# Designing a minibinder against a bacterial N-acetyltransferase

The surface this binder covers, on a bacterial N-acetyltransferase, is made of loops and short stretches of strand, with lysines set among tyrosines, a proline and aliphatic side chains. The 82-residue minibinder meets it with helices 3 and 4 and the loop between them. All structures and binding effects here are computed, so treat them as plausible guesses rather than measurements.

Target: MSTISSDVYINPTAVVEDNVSIGSGTKVWHHCHIREGAKIGENCVLGKNVYIDKGVVIGNGVKIQNNVSVYKGITLEDDVFIGPLAIFTNDPYPRAFLDWGDDKIVETIIRKGASIGAGSAIRCGIEIGKYAMIGMGAVITREVKPYELWIGNPAKLVGIVNKEGKRT

Starting binder: SREERILAQIRRIEEEVEAQGEMDEEVREVLREAERLAREGERLSPEEKERILDGVFRLIDRYEENDRISDLFIKLLALGQQ

Computed backbone of the complex, before any changes:
């Protein structure tokens, strides 16, 4: 049975499966698909066509822009921003002819306050540190420490930002 | 020099933390280790460098609600990256 606060907005085109919890103030826009067992915090925004996989946990104040899939194994902490068309995966060695199984899934963690730029790609199995900022179109292949700014493909550390995202 | 700017930033942190009455043994230890990293970085193992940086990150987290102190530590990180 789902536990969805009375002030949550869910667009009629969204599909929300059983056993989902959604916190107060969260908005779920057009064509979202929220799988069974997902837990979404308060005051989040899920943009158009966002996919939240089974059992995924999303913190409070998270903003996920259009056309993002948050697969099993991915954790988004509070106040994370995910730009449109950002790409996550969860299997580092995918093969179509091998069995599909949870034992192949690696964990990816996006820490509090981090911002993931539009169209970026995040290698599975890494951590993006608190308040880090990933430039649009960046391809992240390594761990990102807190407050770091990474840009490019492959992405490189180019600076440090403060909590407001300004270079320092 | 980069070393001189880092050492100056450590002194600014000390001054601000003292002025707010926030100086304690943890802060002193982290600043001492940061100073050592700035002066002797070439002689430190990667593990020692990571441990010292972890200390700085812990203090930034500890002072998350104190912008004056946390911004000074964040600037210290930025100087270390130059």
């Amino acid at each position: 049975m789902s536990t969805i606060s009375s002030d949550v907005y869910i667009n009629p085109t969204a599909v929300v499966e059983d056993n989902v919890s959604i916190g107060s103030g969260t908005k779920v826009w057009h064509h979202c698909h929220i799988r069974e067992g997902a837990k979404i915090g308060e005051n989040c925004v899920l943009g158009k066509n966002v996919y939240i996989d089974k059992g995924v946990v999303i913190g409070n104040g998270v903003k996920i822009q259009n056309n993002v899939s948050v697969y099993k194994g991915i954790t988004l902490e509070d106040d994370v921003f995910i730009g449109p068309l950002a790409i996550f995966t969860n299997d580092p060695y995918p093969r179509a002819f091998l069995d599909w199984g949870d034992d192949k899934i690696v964990e990816t963690i996006i820490r509090k306050g981090a911002s993931i730029g539009a169209g970026s790609a995040i290698r599975c199995g890494i951590e993006i540190g608190k308040y880090a900022m990933i430039g649009m179109g960046a391809v992240i292949t390594r761990e990102v420490k807190p407050y770091e700014l990474w840009i490019g493909n492959p992405a490189k550390l180019v600076g440090i930002v403060n909590k407001e995202g300004k270079r320092t | 020099s980069r070393e001189e700017r880092i050492l100056a930033q450590i002194r600014r942190i000390e001054e601000e933390v003292e002025a707010q009455g926030e100086m304690d043994e943890e802060v002193r230890e982290v600043l001492r280790e940061a100073e050592r990293l700035a002066r002797e970085g070439e002689r430190l193992s990667p593990e020692e460098k990571e441990r010292i940086l972890d200390g700085v990150f812990r203090l930034i987290d500890r002072y998350e609600e104190n912008d004056r102190i946390s911004d000074l530590f964040i600037k210290l990180l930025a100087l270390g990256q130059q």

Residues numbered above 100 are the target's, and the rest are the binder's. Each mutant is built on, and compared with, the current lead, initially the starting binder.

## The helix faces

If V17→A, D71→N, I74→V and A78→G were the only differences, would binding stay the same? No, it is predicted to decrease. I74 packs against target Y147 and N162, and A78 against I160 and T168, while D71 grazes N162 and V17 has no steady contact. The mutant cannot be placed reliably, leaving the cause open.

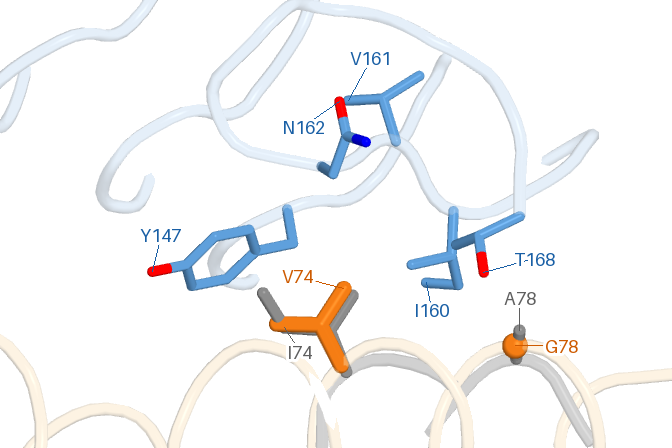
I74→V and A78→G near target Y147, I160, N162 and T168, with old side chains gray, new ones orange and target residues blue. Here and below, any dashes link polar atoms that lie close in one sampled model; the text counts only contacts that most of the models share.

True or false: F57→Y, D61→E, E64→V and L77→I weaken binding? True, as modelled, and the pose becomes uncertain. Loop residue E64 forms a salt bridge with target K112 and hydrogen bonds with Y131 and, through backbone, K163. Valine has no charged or polar group to offer, making it one suspect.

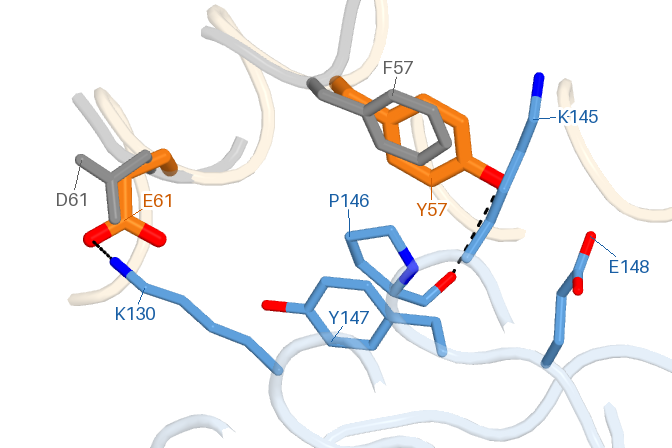
F57→Y and D61→E near target K130, K145 and P146.

How does binding shift with F57→M, L77→F and Q81→N? The prediction shifts downward, with no dependable pose. F57 rests on target K145 and P146, and methionine lacks its flat ring. Asparagine may also fall short of L157 and I160, which Q81 reaches.

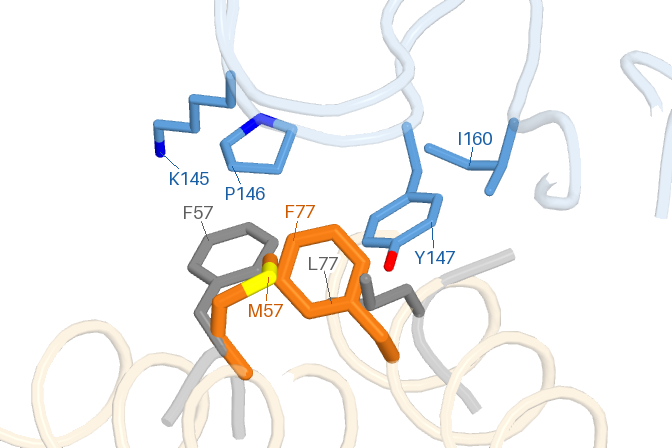
F57→M and L77→F near target K145, P146 and I160.

Would swapping in D61→Q, K75→T and A78→V be an upgrade? No, a predicted downgrade. Glutamine gives up the charge that pairs D61 with target K130, and valine adds bulk facing I160 and T168, which K75 only brushes. Without a trustworthy pose, these effects cannot be separated.

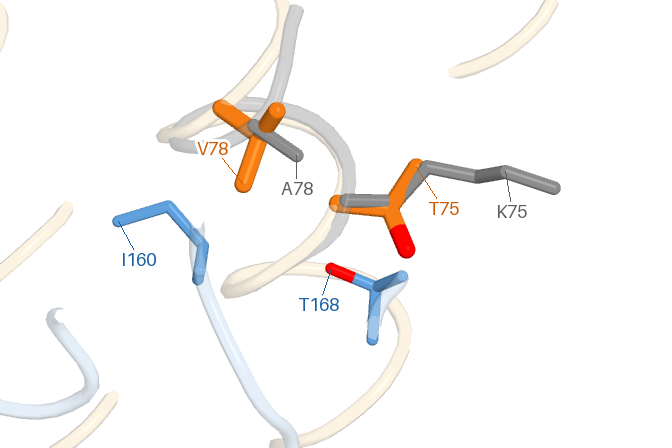
A78→V and K75→T near target I160 and T168.

## Around the target's Y147 and I160

Do I60→L and A78→K damage binding? They do in the model, which finds no clear placement. Leucine reshapes the side chain lying against target Y147, while lysine may be too long for the space alanine fills beside I160.

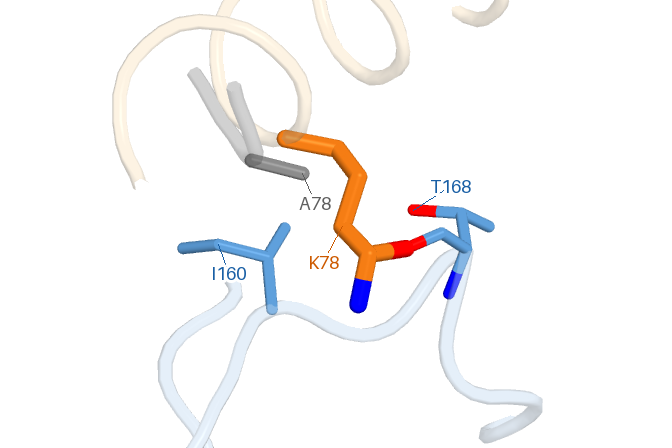
A78→K near target I160 and T168.

Is a mutant with E64→F, I74→R and K75→Y likely to gain or lose affinity? It is expected to lose, and its position is unresolved. Phenylalanine cannot pair with target K112, and arginine brings a long, charged chain to where I74 packs on Y147.

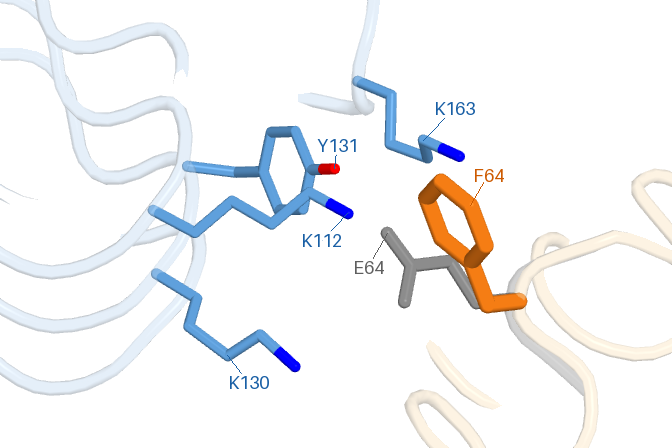
E64→F, overlaid on the earlier pose, near target K112, Y131 and K163.

Would binding hold with F57→S, E64→V and I74→T? No, computed binding decreases, and no convincing complex emerges. Together they remove the ring on target P146, the charge facing K112 and some of the nonpolar surface against Y147. Any of these could matter.

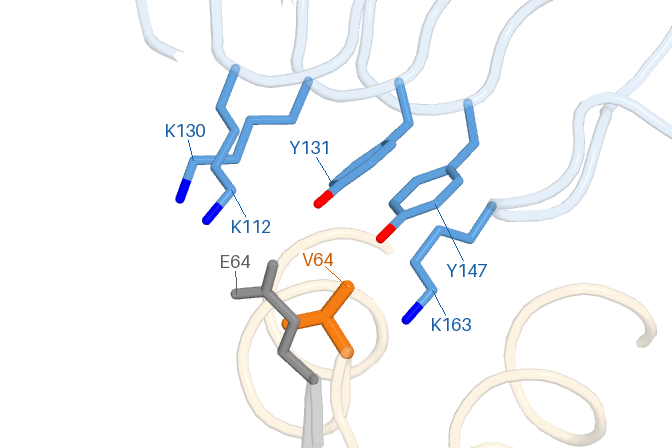
E64→V near target K112, Y131 and K163.

Is it true that E50→Q and A78→M make a weaker binder? Yes, by prediction, again without a settled pose. Glutamine cannot keep E50's salt bridge to target K145, and methionine is another large residue at position 78, where crowding is plausible.

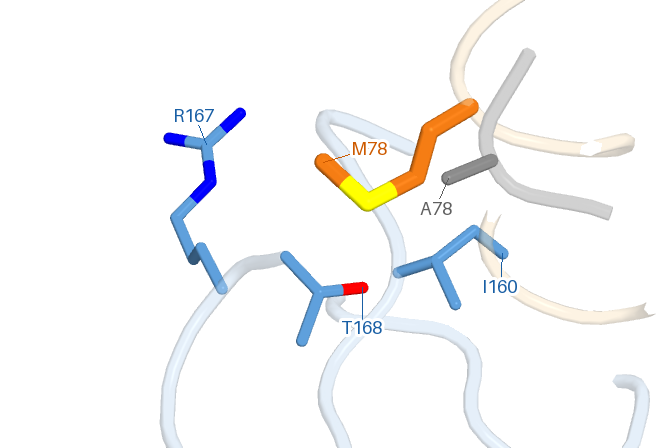
A78→M near target I160, R167 and T168.

## Helix 3 and the target's K145–Y147 stretch

Which way does binding move with V17→A, F57→E, I60→A and Q81→M? Downward, in the model. Glutamate might suit target K145 electrostatically, but it sacrifices the ring packed on P146, while alanine trims the side chain facing Y147. The mutant's placement is too uncertain to say more.

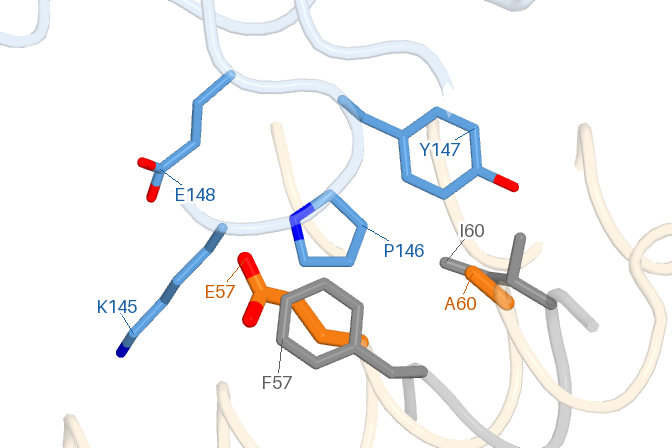
F57→E and I60→A near target K145, P146 and Y147.

Suppose D61→N and A78→V go in: is that a step up? No, a predicted step down, with no reliable pose. Asparagine keeps aspartate's shape but not its attraction to target K130, and branched valine may crowd I160. Neither is tested alone.

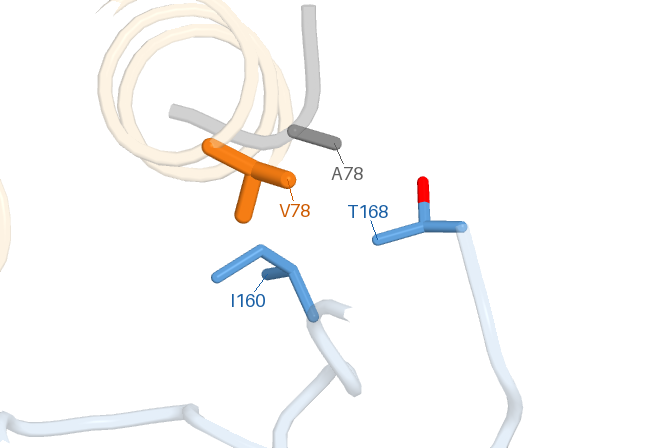
A78→V, overlaid on the earlier pose, near target I160 and T168.

Do I60→W, D61→S and A78→E hurt binding? Yes, modelled binding suffers and the arrangement is unclear. Tryptophan may be too big beside target Y147, serine drops the K130 salt bridge, and glutamate sets a charge against nonpolar I160.

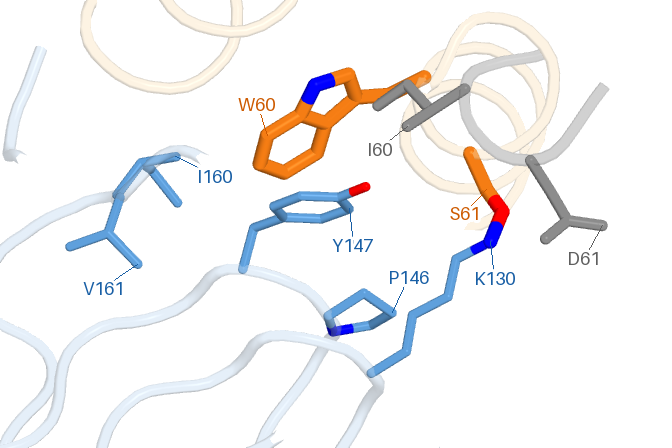
I60→W and D61→S near target K130, P146 and Y147.

Should F57→Y with D71→S gain or lose affinity? It is predicted to gain, and becomes the current lead. Y57 keeps the packing on target K145 and P146 and adds a hydrogen bond to the P146 backbone, while S71 gives up a marginal touch on N162. The hydroxyl is a plausible contributor, though unproven, and its earlier failure alongside E64→V may reflect the accompanying changes.

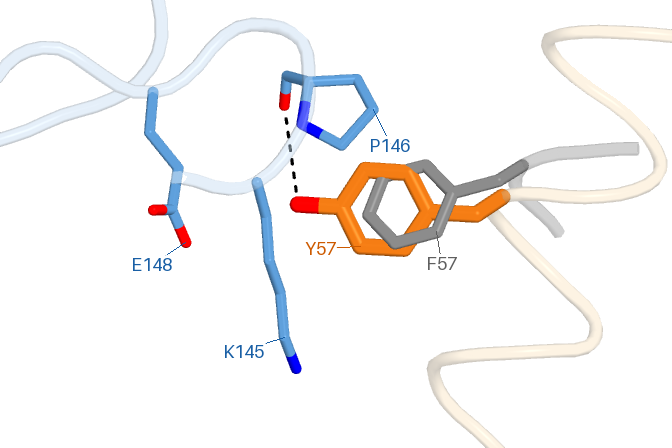
F57→Y near target K145, P146 and E148.

If I60→A, S70→N, I74→V and A78→G are added, does binding stay the same? No, predicted binding increases greatly, and all four are carried forward. N70 hydrogen bonds to target Y147, where serine had no steady contact. A60 still packs on Y147, V74 meets both Y147 and N162, and G78 only skims I160 and T168.

Elsewhere, D54 gains a salt bridge to K145, and Y57 trades its P146 hydrogen bond for packing and a hydrogen bond with E148. Smaller side chains may let the helices settle differently. Yet A60, V74 and G78 all appeared in losing mutants, so the credit belongs to the combination.

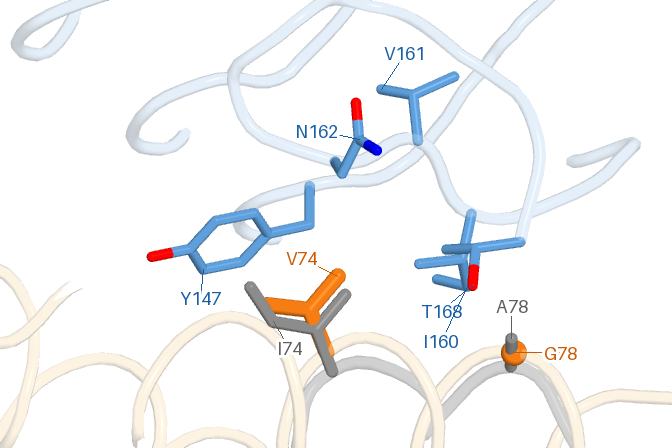
I74→V and A78→G near target Y147, I160, N162 and T168.

## The binder's loop and the target's lysines

True or false: E50→R, D61→E, E64→R and K75→A weaken binding? True, and the predicted loss is large, with no credible pose. In the current lead, E64 pairs with both target K112 and K130, and E50 with K145. Arginines would turn those attractions into repulsions, a likely explanation.

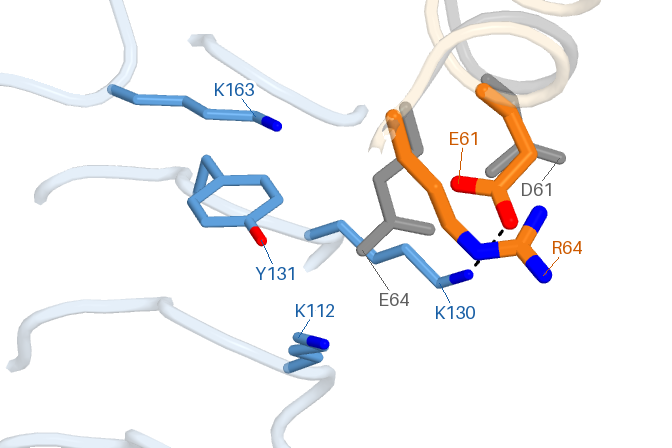
E64→R and D61→E near target K112, K130 and Y131.

How does binding respond to E65→D, D67→E, N70→Y and L77→R? It falls steeply in the prediction, which cannot position the binder. The acid swaps keep their charge but alter their reach toward target K112 and K163. Tyrosine may not fit where N70 bonds to Y147, and arginine puts a charge where L77 packs on I160.

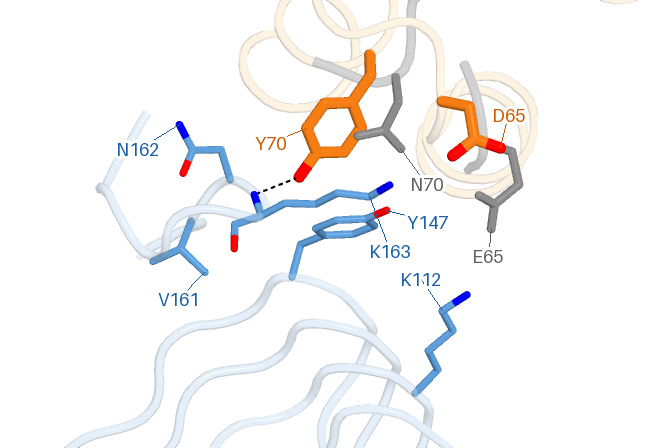
N70→Y and E65→D near target K112, Y147 and K163.

Would E64→R with L77→Y be an upgrade? No, a large predicted downgrade, leaving the pose in doubt. Arginine again faces target K112 and K130 with like charge, although tyrosine's extra bulk against I160 could share the blame.

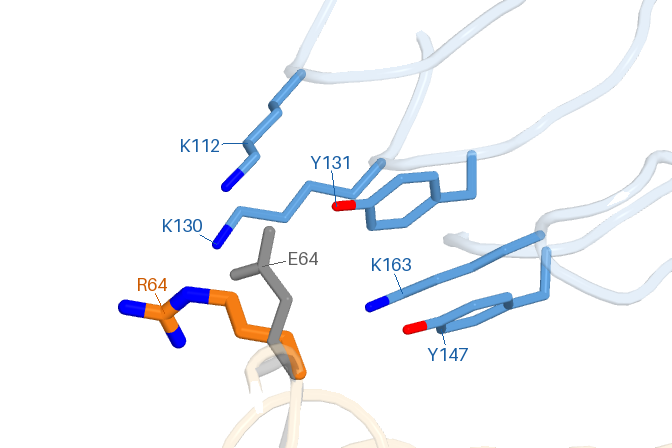
E64→R, overlaid on the earlier pose, near target K112, K130 and Y131.

Do I6→M, D61→V and K75→Q damage binding? They don't: predicted binding improves, and this mutant becomes the current lead. V61 replaces the salt bridge to target K130 with packing on K130 and P146. Lysine's long hydrocarbon stem can suit a nonpolar neighbor, and E64 still pairs with its charge. The earlier losses at position 61 therefore need not mean that an acid is required.

M6 has no steady target contact and Q75 only grazes T168, so valine is the likeliest contributor, though it is not isolated. Y57 also gains packing on I160 and A60 a backbone hydrogen bond with Y147, while D67 loses its K163 salt bridge and E64 its packing on K112.

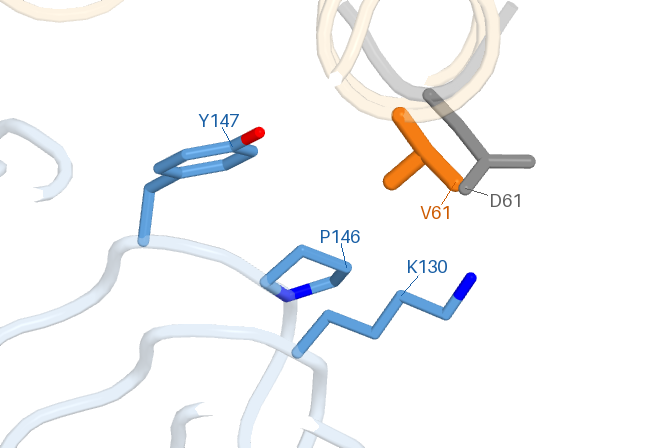
D61→V near target K130, P146 and Y147.

Are E64→W, D67→E, N70→F and Q81→F likely to gain or lose affinity? They are expected to lose a great deal, and no firm pose remains. Tryptophan cannot form E64's salt bridges, F70's ring cannot replace N70's hydrogen bond to target Y147, and F81 adds bulk beside I160.

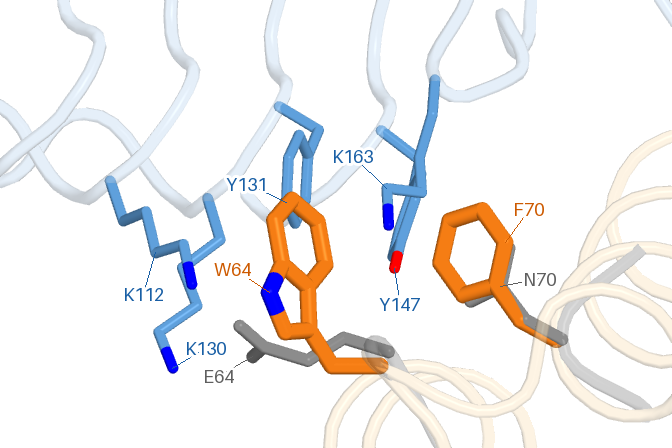
E64→W and N70→F, overlaid on the earlier pose, near target K112, K130, Y131 and Y147.

## The whole interface

The best design carries I6→M, F57→Y, I60→A, D61→V, S70→N, D71→S, I74→V, K75→Q and A78→G. Its predicted binding is far better than the starting binder's, and its interface is modelled with confidence.

Final binder: SREERMLAQIRRIEEEVEAQGEMDEEVREVLREAERLAREGERLSPEEKERILDGVYRLAVRYEENDRINSLFVQLLGLGQQ

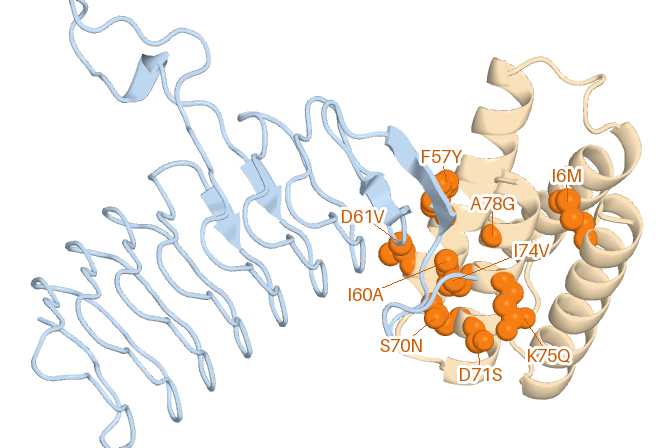
The final complex, with the target pale blue, the binder pale orange and side chains that differ from the start as orange spheres.

The predictions favor acids facing the target's lysines: E50 and D54 at K145, E65 at K112, and E64 between K112 and K130, where it also hydrogen bonds to Y131. Every mutant that replaces E64 fares worse.

Between those charges, they favor a tyrosine at 57 lying across K145, P146, E148 and I160, with a compact nonpolar V61 beside K130 and P146. Target Y147 is best served by small A60 and V74 and a hydrogen bond from N70. L77 and Q81 cover I160, with glycine at 78.

The modelled results argue against reversing the charge at 50 or 64, removing the ring at 57, or adding bulk at 60, 70 or 78. Since every mutant combines several changes, these preferences are inferences, best supported in the combination found here.